# Side-chain requirements of a minibinder against *Paenibacillus elgii* RNA polymerase

The surface that the binder covers on this RNA polymerase from *Paenibacillus elgii* is largely helical, with aromatic and aliphatic side chains lying among charged ones. The binder has 63 residues and meets this surface mainly through its second and third helices. Every structure and every effect on binding described here is computed, not measured.

Target sequence, possibly a single domain: MREEVIKAQKGDKEAFISLIRQIEQWLYNVSRSILPNDEDCADAAQEAIVKAYKGLHALKDPNLFSTWLIRILINECNKIWNTKRKYVSGAAAEQSYSMEGYEEKLEIREAVEKLEQPLKVVVVLYYFEDLPVKQIAEILELPEGTIKSRLNRARTSLSQMFTNPLERNIDYGY

Starting binder: MPSREEEIREAVEEAYEILEREYGDSPDPAVNLIIAIVALYVAGLGRPTPRQLERIVRRALEL

Predicted starting complex, target first:
């Protein structure tokens, strides 16, 4: 990868295409963990790739290409998420809550999907992508203390979504 | 066709199997965290592989 990054920095378009092919599954996995559908993921990835192509020659350490591109991708995902969340929260969500037979299981799924976006991003990078806090801080351009604080808040929120059901329902026997 | 909820249940059961087999008893907050993280994973990416589940379990236990 390092040699291809250097070639791409010098204008070799085939080298750039090869780099994107090597990480496109990772771009999809990260974006799909954040965004609700494939169309939005494709939009985020496309914009990130365009920005990467324009800015690649400014990347000082070729070894950081993947981290650098993922940072651009996450910024694009956050932009799309912030723009679209107001249009998703209305009447359709209310109708979903009235559906019979799925309430308890839908509550679990809906609760985790409603995790605050900044908390969701650090959960994805830490637990799904197995990245250390230092690298997450570099990707998000935030202090490590902020990443640790967000992970702590996320863990608290996620753990409390599924409080021990035995506390409230003694006859859980199933 | 399994629903997304069924995928969550199956993935959580598999994560429980990994947790019990490899790490023994765990406190309820750690178990609840694993459930929530697996549910979040399935909601976005579908069913995790066994390796991905092991990673989630290990990270949730801070191992």
């Amino acid at each position: 990868m390092r040699e291809e990054v250097i070639k791409a920095q010098k204008g070799d378009k085939e080298a750039f295409i090869s780099l994107i092919r090597q990480i496109e599954q990772w771009l999809y996995n990260v974006s799909r963990s954040i965004l609700p559908n494939d169309e939005d993921c494709a939009d985020a990835a496309q914009e990130a790739i365009v920005k990467a192509y324009k800015g690649l020659h400014a990347l000082k350490d070729p070894n950081l290409f993947s981290t650098w591109l993922i940072r651009i991708l996450i910024n694009e995902c956050n932009k799309i998420w912030n723009t679209k969340r107001k249009y998703v929260s209305g009447a359709a969500a209310e109708q979903s809550y009235s559906m019979e037979g799925y309430e308890e299981k839908l509550e679990i799924r809906e609760a985790v999907e409603k995790l605050e976006q900044p908390l969701k991003v650090v959960v994805v990078l830490y637990y799904f992508e197995d990245l250390p806090v230092k690298q997450i801080a570099e990707i998000l351009e935030l202090p490590e203390g902020t990443i640790k604080s967000r992970l702590n808040r996320a863990r608290t929120s996620l753990s409390q979504m599924f409080t021990n059901p035995l506390e409230r329902n003694i006859d859980y026997g199933y | 066709m399994p629903s997304r909820e069924e995928e969550i249940r199956e993935a959580v059961e598999e994560a429980y199997e990994i947790l019990e087999r490899e790490y023994g008893d765990s406190p309820d907050p750690a178990v609840n965290l694993i459930i929530a993280i697996v549910a979040l994973y399935v909601a976005g990416l579908g069913r995790p592989t066994p390796r991905q589940l092991e990673r989630i379990v290990r990270r949730a236990l801070e191992l």

Each trial mutates the incumbent, the best design so far, and is judged against it.

## 1. Tyrosine 41 to valine, arginine 59 to tryptophan

Binder Tyr41 rests on target Phe128, while Arg59 lies against target Tyr126, Tyr127 and Asp130, forming hydrogen bonds and a salt bridge. Predicted binding is far weaker, and the starting design stays. No reliable pose emerges. Valine's shorter reach and tryptophan's lack of charge are both plausible causes.

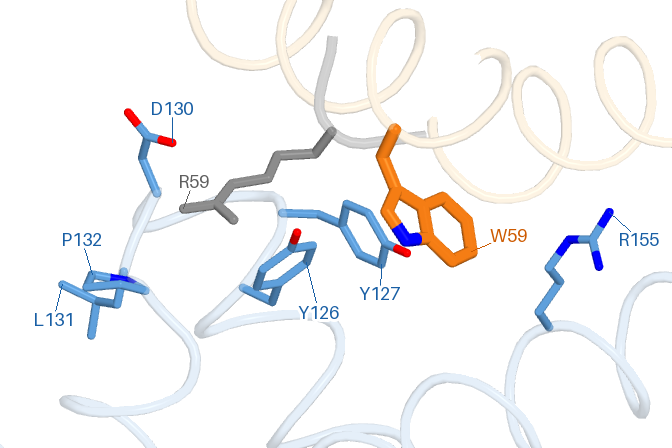
Arginine 59 (gray) to tryptophan (orange), with target residues in blue, including Tyr126, Tyr127 and Asp130. These views use one predicted model apiece and draw its polar contacts as dashes; the text goes by what most predictions agree on, which may be fewer bonds.

## 2. Leucine 33 to arginine, arginine 58 to methionine

Leu33, in the binder's second helix, packs against target Arg155 and Leu158, and Arg58 pairs with target Asp130. The calculation strongly disfavors the mutations and cannot place the binder with confidence. A positive charge near Arg155 may be repelled, and methionine cannot keep the salt bridge.

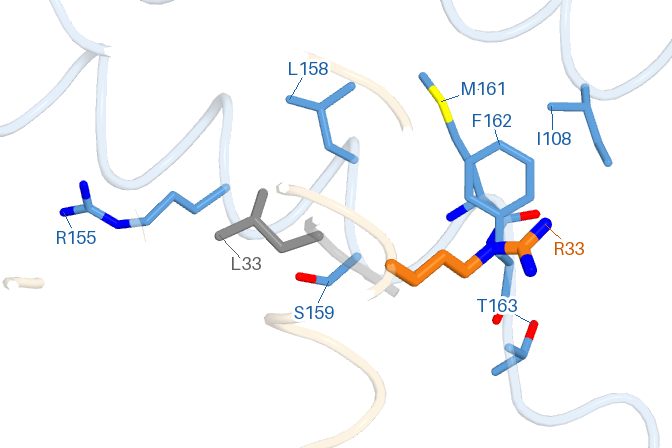
Leucine 33 to arginine, overlaid on the incumbent's pose, near target Arg155, Leu158 and Phe162.

## 3. Leucine 33 to glutamate, isoleucine 56 to tyrosine

An acid replaces Leu33 beside target Arg155 and Leu158, and a ring replaces Ile56, which grazes target Tyr127. Predicted affinity falls sharply, leaving no dependable pose. Glutamate could in principle pair with Arg155, but burying its charge may cost more than that returns. The tyrosine may also contribute.

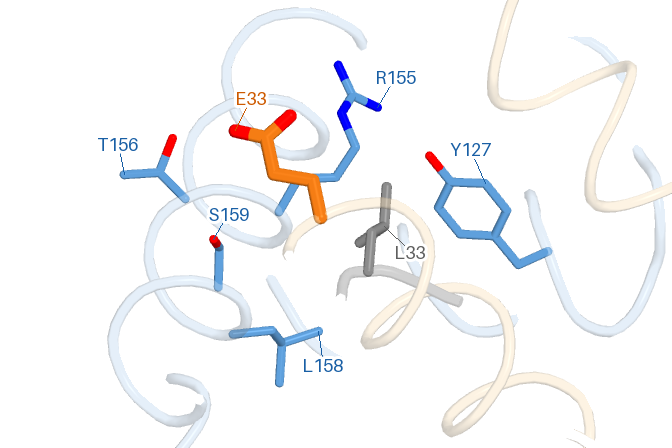
Leucine 33 to glutamate, with target Tyr127, Arg155 and Leu158.

## 4. Leucines 40 and 45 to tryptophan

Binder Leu40 sits among target Val112, Lys120, Val123 and Phe128, while Leu45 meets target Asn29 and Arg32. The pair is predicted to impair binding severely. The binder's placement becomes uncertain, perhaps because one or both indole rings exceed the available room.

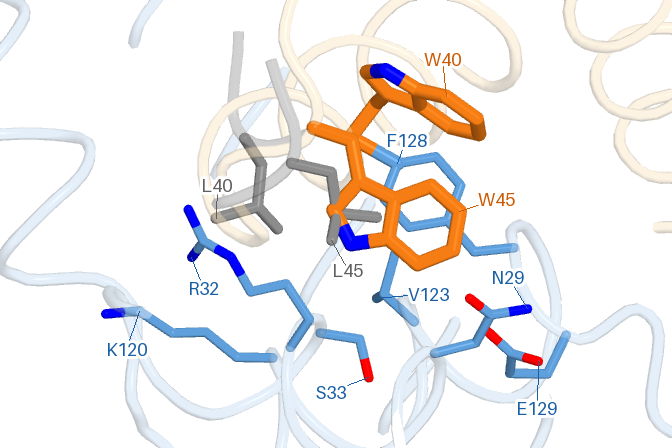
Leucines 40 and 45 to tryptophan, with target Asn29, Arg32, Val123 and Phe128.

## 5. Leucine 33 to glutamine, alanine 36 to tryptophan

These binder positions, a helical turn apart, share target Leu158; Leu33 also touches target Arg155, and Ala36 target Phe162. Predicted binding is much weaker, with no trustworthy model of the complex. A polar amide may suit the nonpolar patch poorly, and tryptophan may prevent the close approach that alanine allows.

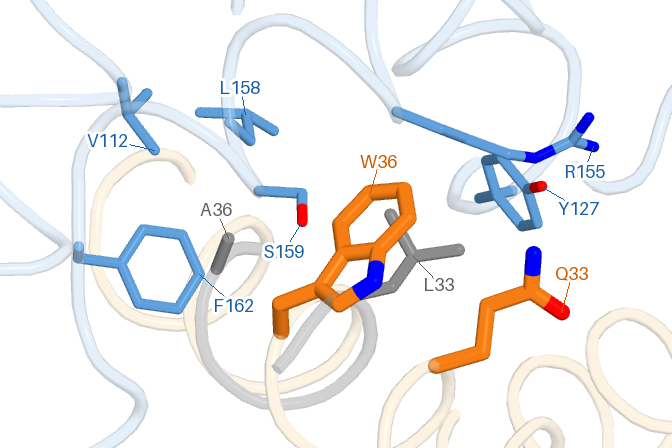
Leucine 33 to glutamine and alanine 36 to tryptophan, with target Arg155, Leu158 and Phe162.

## 6. Leucine 40 to tyrosine, arginine 59 to serine

Leu40 occupies the site around target Val123 and Phe128, and Arg59 bonds to target Tyr126 and Asp130. This combination is heavily disfavored by the calculation, and its contacts cannot be assigned. Tyrosine may be too rigid or polar for its site, and serine is probably too short to stand in for arginine.

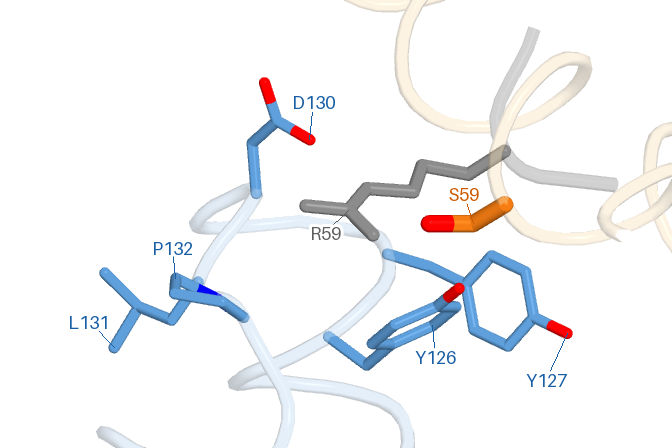
Arginine 59 to serine, overlaid on the incumbent's pose, with target Tyr126, Tyr127 and Asp130.

## 7. Leucine 33 to aspartate

Only Leu33, the partner of target Arg155 and Leu158, changes here. Predicted affinity falls steeply, and no credible pose remains. This position alone can therefore undo the modelled interface. Together with the arginine, glutamate and glutamine variants, the result suggests that it needs nonpolar packing despite the nearby positive charge.

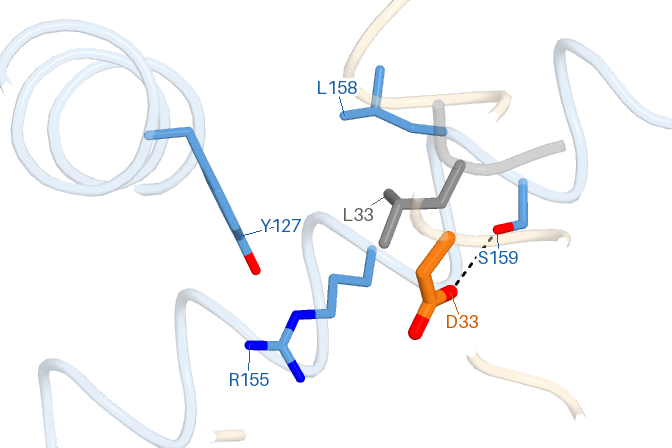
Leucine 33 to aspartate, with target Arg155, Leu158 and Ser159.

## 8. Leucine 40 and isoleucine 56 to alanine

Both side chains are shortened: Leu40, nestled against target Val112, Val123 and Phe128, and Ile56, which scarcely reaches target Tyr127. The mutations are predicted to impair binding greatly, and the pose is unresolved. Lost packing at position 40 seems the likelier cause, although the trial does not isolate it.

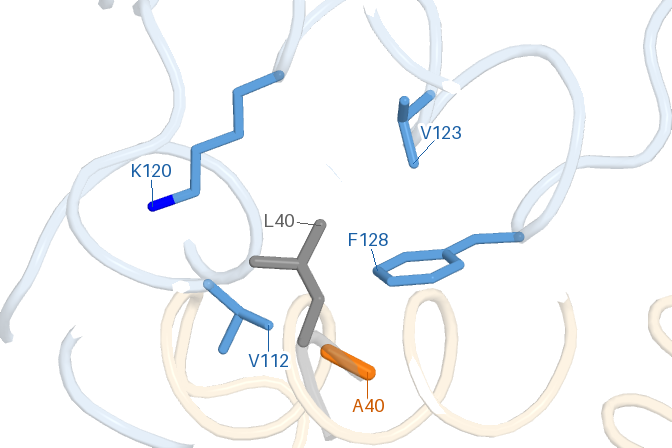
Leucine 40 to alanine, overlaid on the incumbent's pose, with target Val112, Lys120, Val123 and Phe128.

## 9. Alanine 60 to valine

Ala60, in the binder's third helix, only brushes target Tyr127. Predicted binding is weaker, so the starting design remains the incumbent. Valine does pack against Tyr127, but the binder shifts, and Arg59's hydrogen bond moves from the side chain of target Tyr126 to its backbone. The added bulk seems to disturb neighboring contacts.

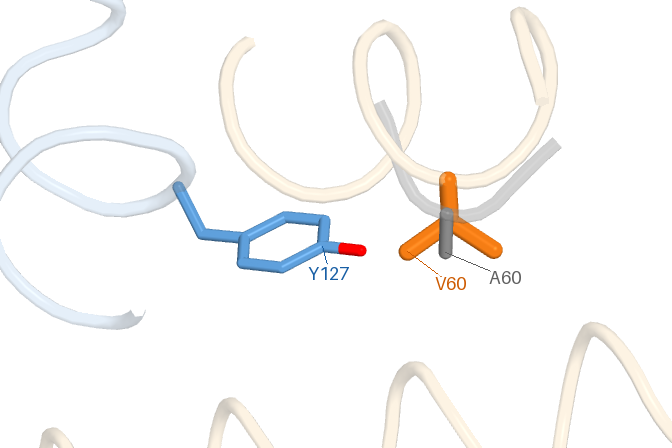
Alanine 60 to valine, with target Tyr127.

## 10. Alanine 39 to threonine, leucine 40 to methionine

Ala39 lies at the fringe of target Ile108 and Val112, next to Leu40 in its largely hydrophobic site. Predicted affinity rises, and both mutations are carried forward. Thr39 now packs against Ile108, and Met40 keeps all of leucine's partners. Elsewhere, binder Arg55 gains a salt bridge to target Asp130, while Ile35 leaves target Phe162. Flexible methionine may fill the site in a way that rings and alanine cannot, but the gain could come from either mutation.

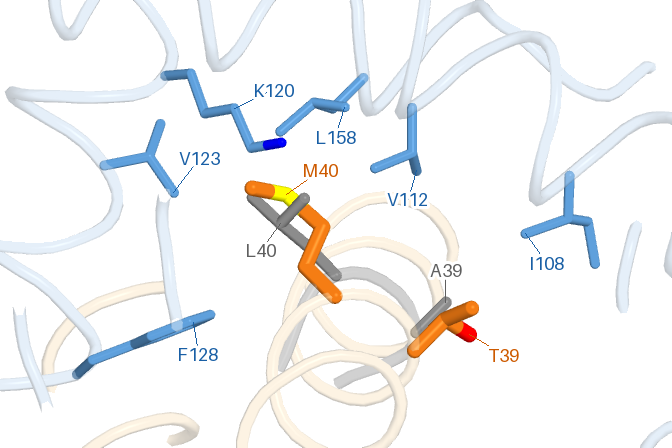
Alanine 39 to threonine and leucine 40 to methionine, with target Ile108, Val112, Val123 and Phe128.

## 11. Glycine 44 to alanine

Gly44, in the binder's second helix, makes marginal contact with target Arg32. Alanine is favored by the calculation and joins the incumbent. It only skims target Arg32 and Ser33, and some contacts elsewhere are lost, so the interface does not explain the gain. Alanine's greater helix propensity might.

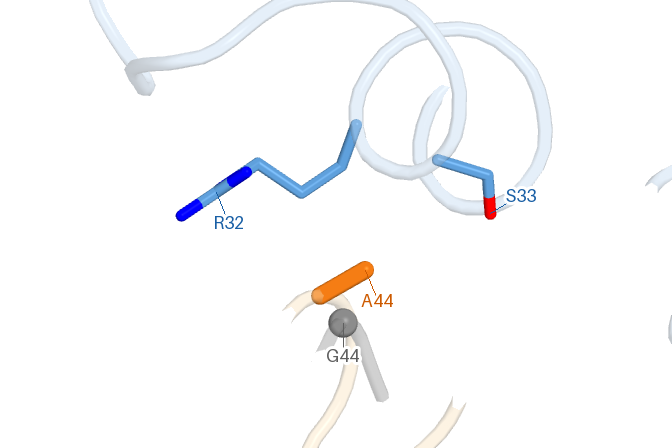
Glycine 44 to alanine, with target Arg32 and Ser33.

## 12. Asparagine 32 to histidine, isoleucine 35 to leucine

In the incumbent, Asn32 lies against target Ser159 and Phe162, and Ile35 against target Tyr172. Predicted binding is essentially unchanged, and neither mutation is kept. His32 adds contact with target Thr163, while Leu35 exchanges Tyr172 for Phe162. The changes may each be neutral or may cancel.

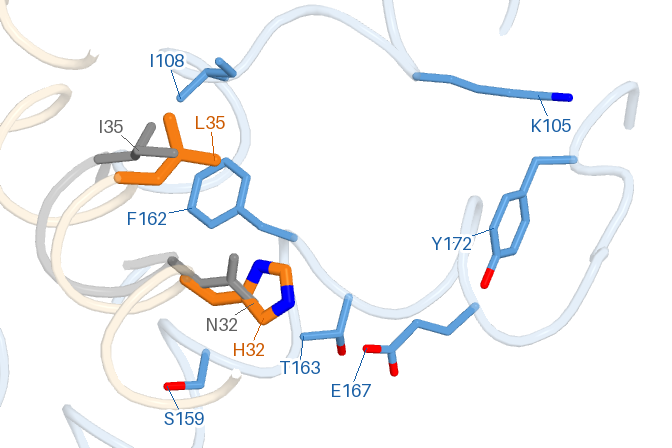
Asparagine 32 to histidine and isoleucine 35 to leucine, with target Ser159, Phe162, Thr163 and Tyr172.

## 13. Arginine 59 to lysine, leucine 63 to glutamine

Arg59 engages target Tyr126, Tyr127 and Asp130, whereas the terminal Leu63 hardly meets target Arg155. The pair is predicted to improve binding and is retained. Lys59 preserves the salt bridge and hydrogen-bonds to the target backbone at Tyr126 and Leu131, and Gln63 settles against Arg155. As the pose shifts, binder Arg4 and Glu5 reach target Tyr174 and Tyr172, though Arg58 loses its salt bridge. Keeping the charge plausibly distinguishes lysine from tryptophan and serine, but Gln63 may share the credit.

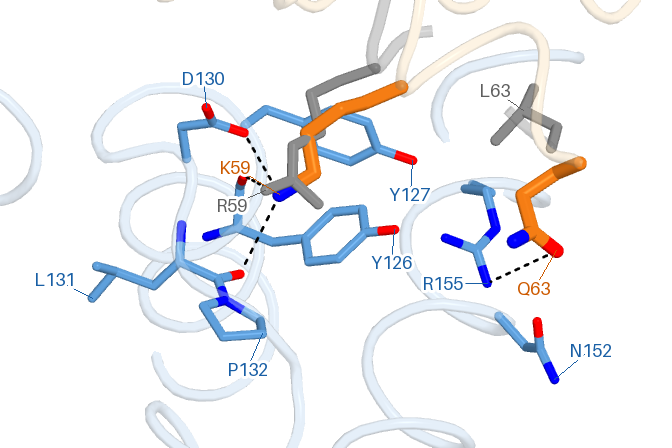
Arginine 59 to lysine and leucine 63 to glutamine, with target Tyr126, Asp130, Leu131 and Arg155.

## 14. Lysine 59 to arginine, glutamine 63 to arginine

Lys59, paired with target Asp130, reverts, and Gln63, resting on target Arg155, acquires a charge. Predicted affinity falls, and the incumbent stands. Arg59 recovers its original contacts, Arg63 sits close to the like-charged Arg155, and binder Arg4 and Glu5 lose target Tyr174 and Tyr172 as the pose moves. Repulsion, the reversion or both could be responsible.

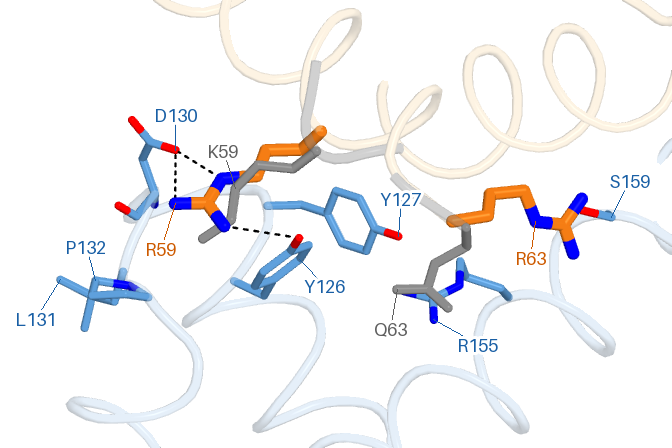
Lysine 59 and glutamine 63 to arginine, with target Tyr126, Asp130 and Arg155.

## 15. Alanine 44 to asparagine

Binder Ala44 lightly touches target Arg32 and Ser33. Asparagine is disfavored by the calculation and discarded. It packs against Ser33, but the binder moves, and Arg4 and Glu5 again part from the target's C-terminal tail. That loss may outweigh the new contact, and asparagine, like glycine, is a poorer helix former than alanine.

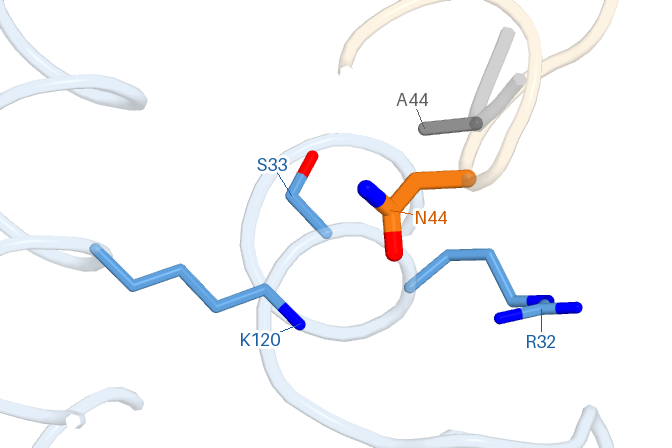
Alanine 44 to asparagine, with target Arg32, Ser33 and Lys120.

## 16. Asparagine 32 to leucine, leucine 33 to valine

Asn32 now hydrogen-bonds to the target backbone at Ser159 and Phe162, and Leu33 still contacts target Arg155 and Leu158. Predicted binding is weaker, and the mutations are dropped. In a shifted pose, Leu32 still packs but lacks those hydrogen bonds, Val33 no longer reaches Leu158, and Arg4 and Glu5 lose contacts with the target's tail. Any of these losses could matter.

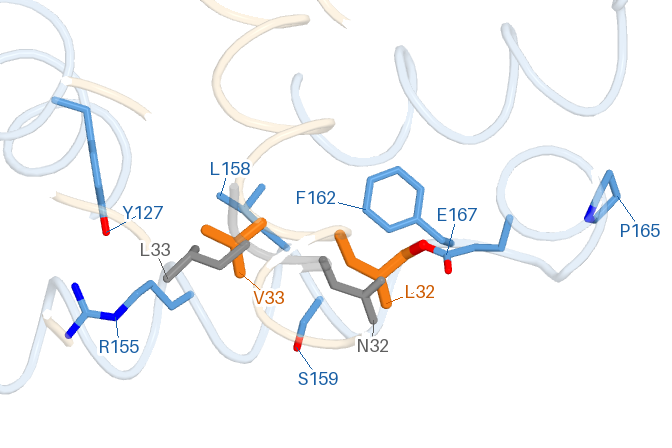
Asparagine 32 to leucine and leucine 33 to valine, with target Arg155, Leu158, Ser159 and Phe162.

## The resulting design and the target's preferences

The best design overall comes from trial 13: MPSREEEIREAVEEAYEILEREYGDSPDPAVNLIIAIVTMYVAALGRPTPRQLERIVRKALEQ

It carries Thr39, Met40, Ala44, Lys59 and Gln63. Its predicted binding is far stronger than that of the starting design, and its interface is modelled with confidence.

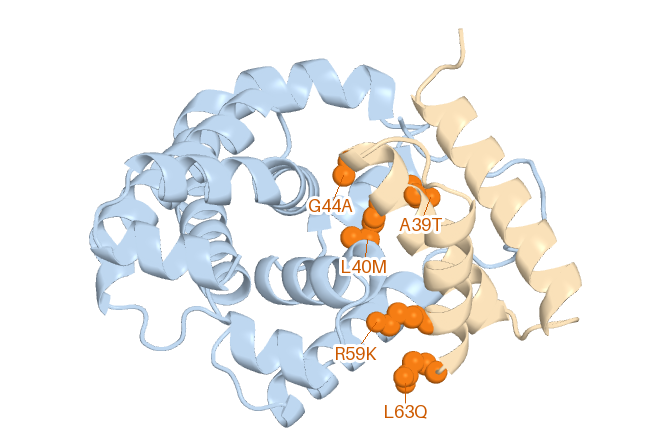
The final complex, with the target pale blue, the binder pale orange and side chains that differ from the start as orange spheres.

The predictions favor a largely nonpolar face on the binder's second helix: leucine at 33 against target Arg155 and Leu158, and a medium-sized, flexible side chain at 40 among target Val112, Val123 and Phe128. In the best model, Thr39 meets target Ile108, Tyr41 rests on Phe128, and positions 36, 44 and 60 are small alanines. Around this core, the predictions favor a side chain capable of hydrogen bonding at 32 and a positive charge at 59 facing target Asp130, best as lysine together with glutamine at 63. Contact between the first helix and the target's tail accompanies the most favored pose.

The calculations argue against charged or polar residues at 33, extra bulk at 60, and glycine or asparagine at 44. On the less direct evidence of paired mutations, they also discourage aromatic rings or alanine at 40, tryptophan at 36, loss of the charge at 59, and a positive charge beside target Arg155.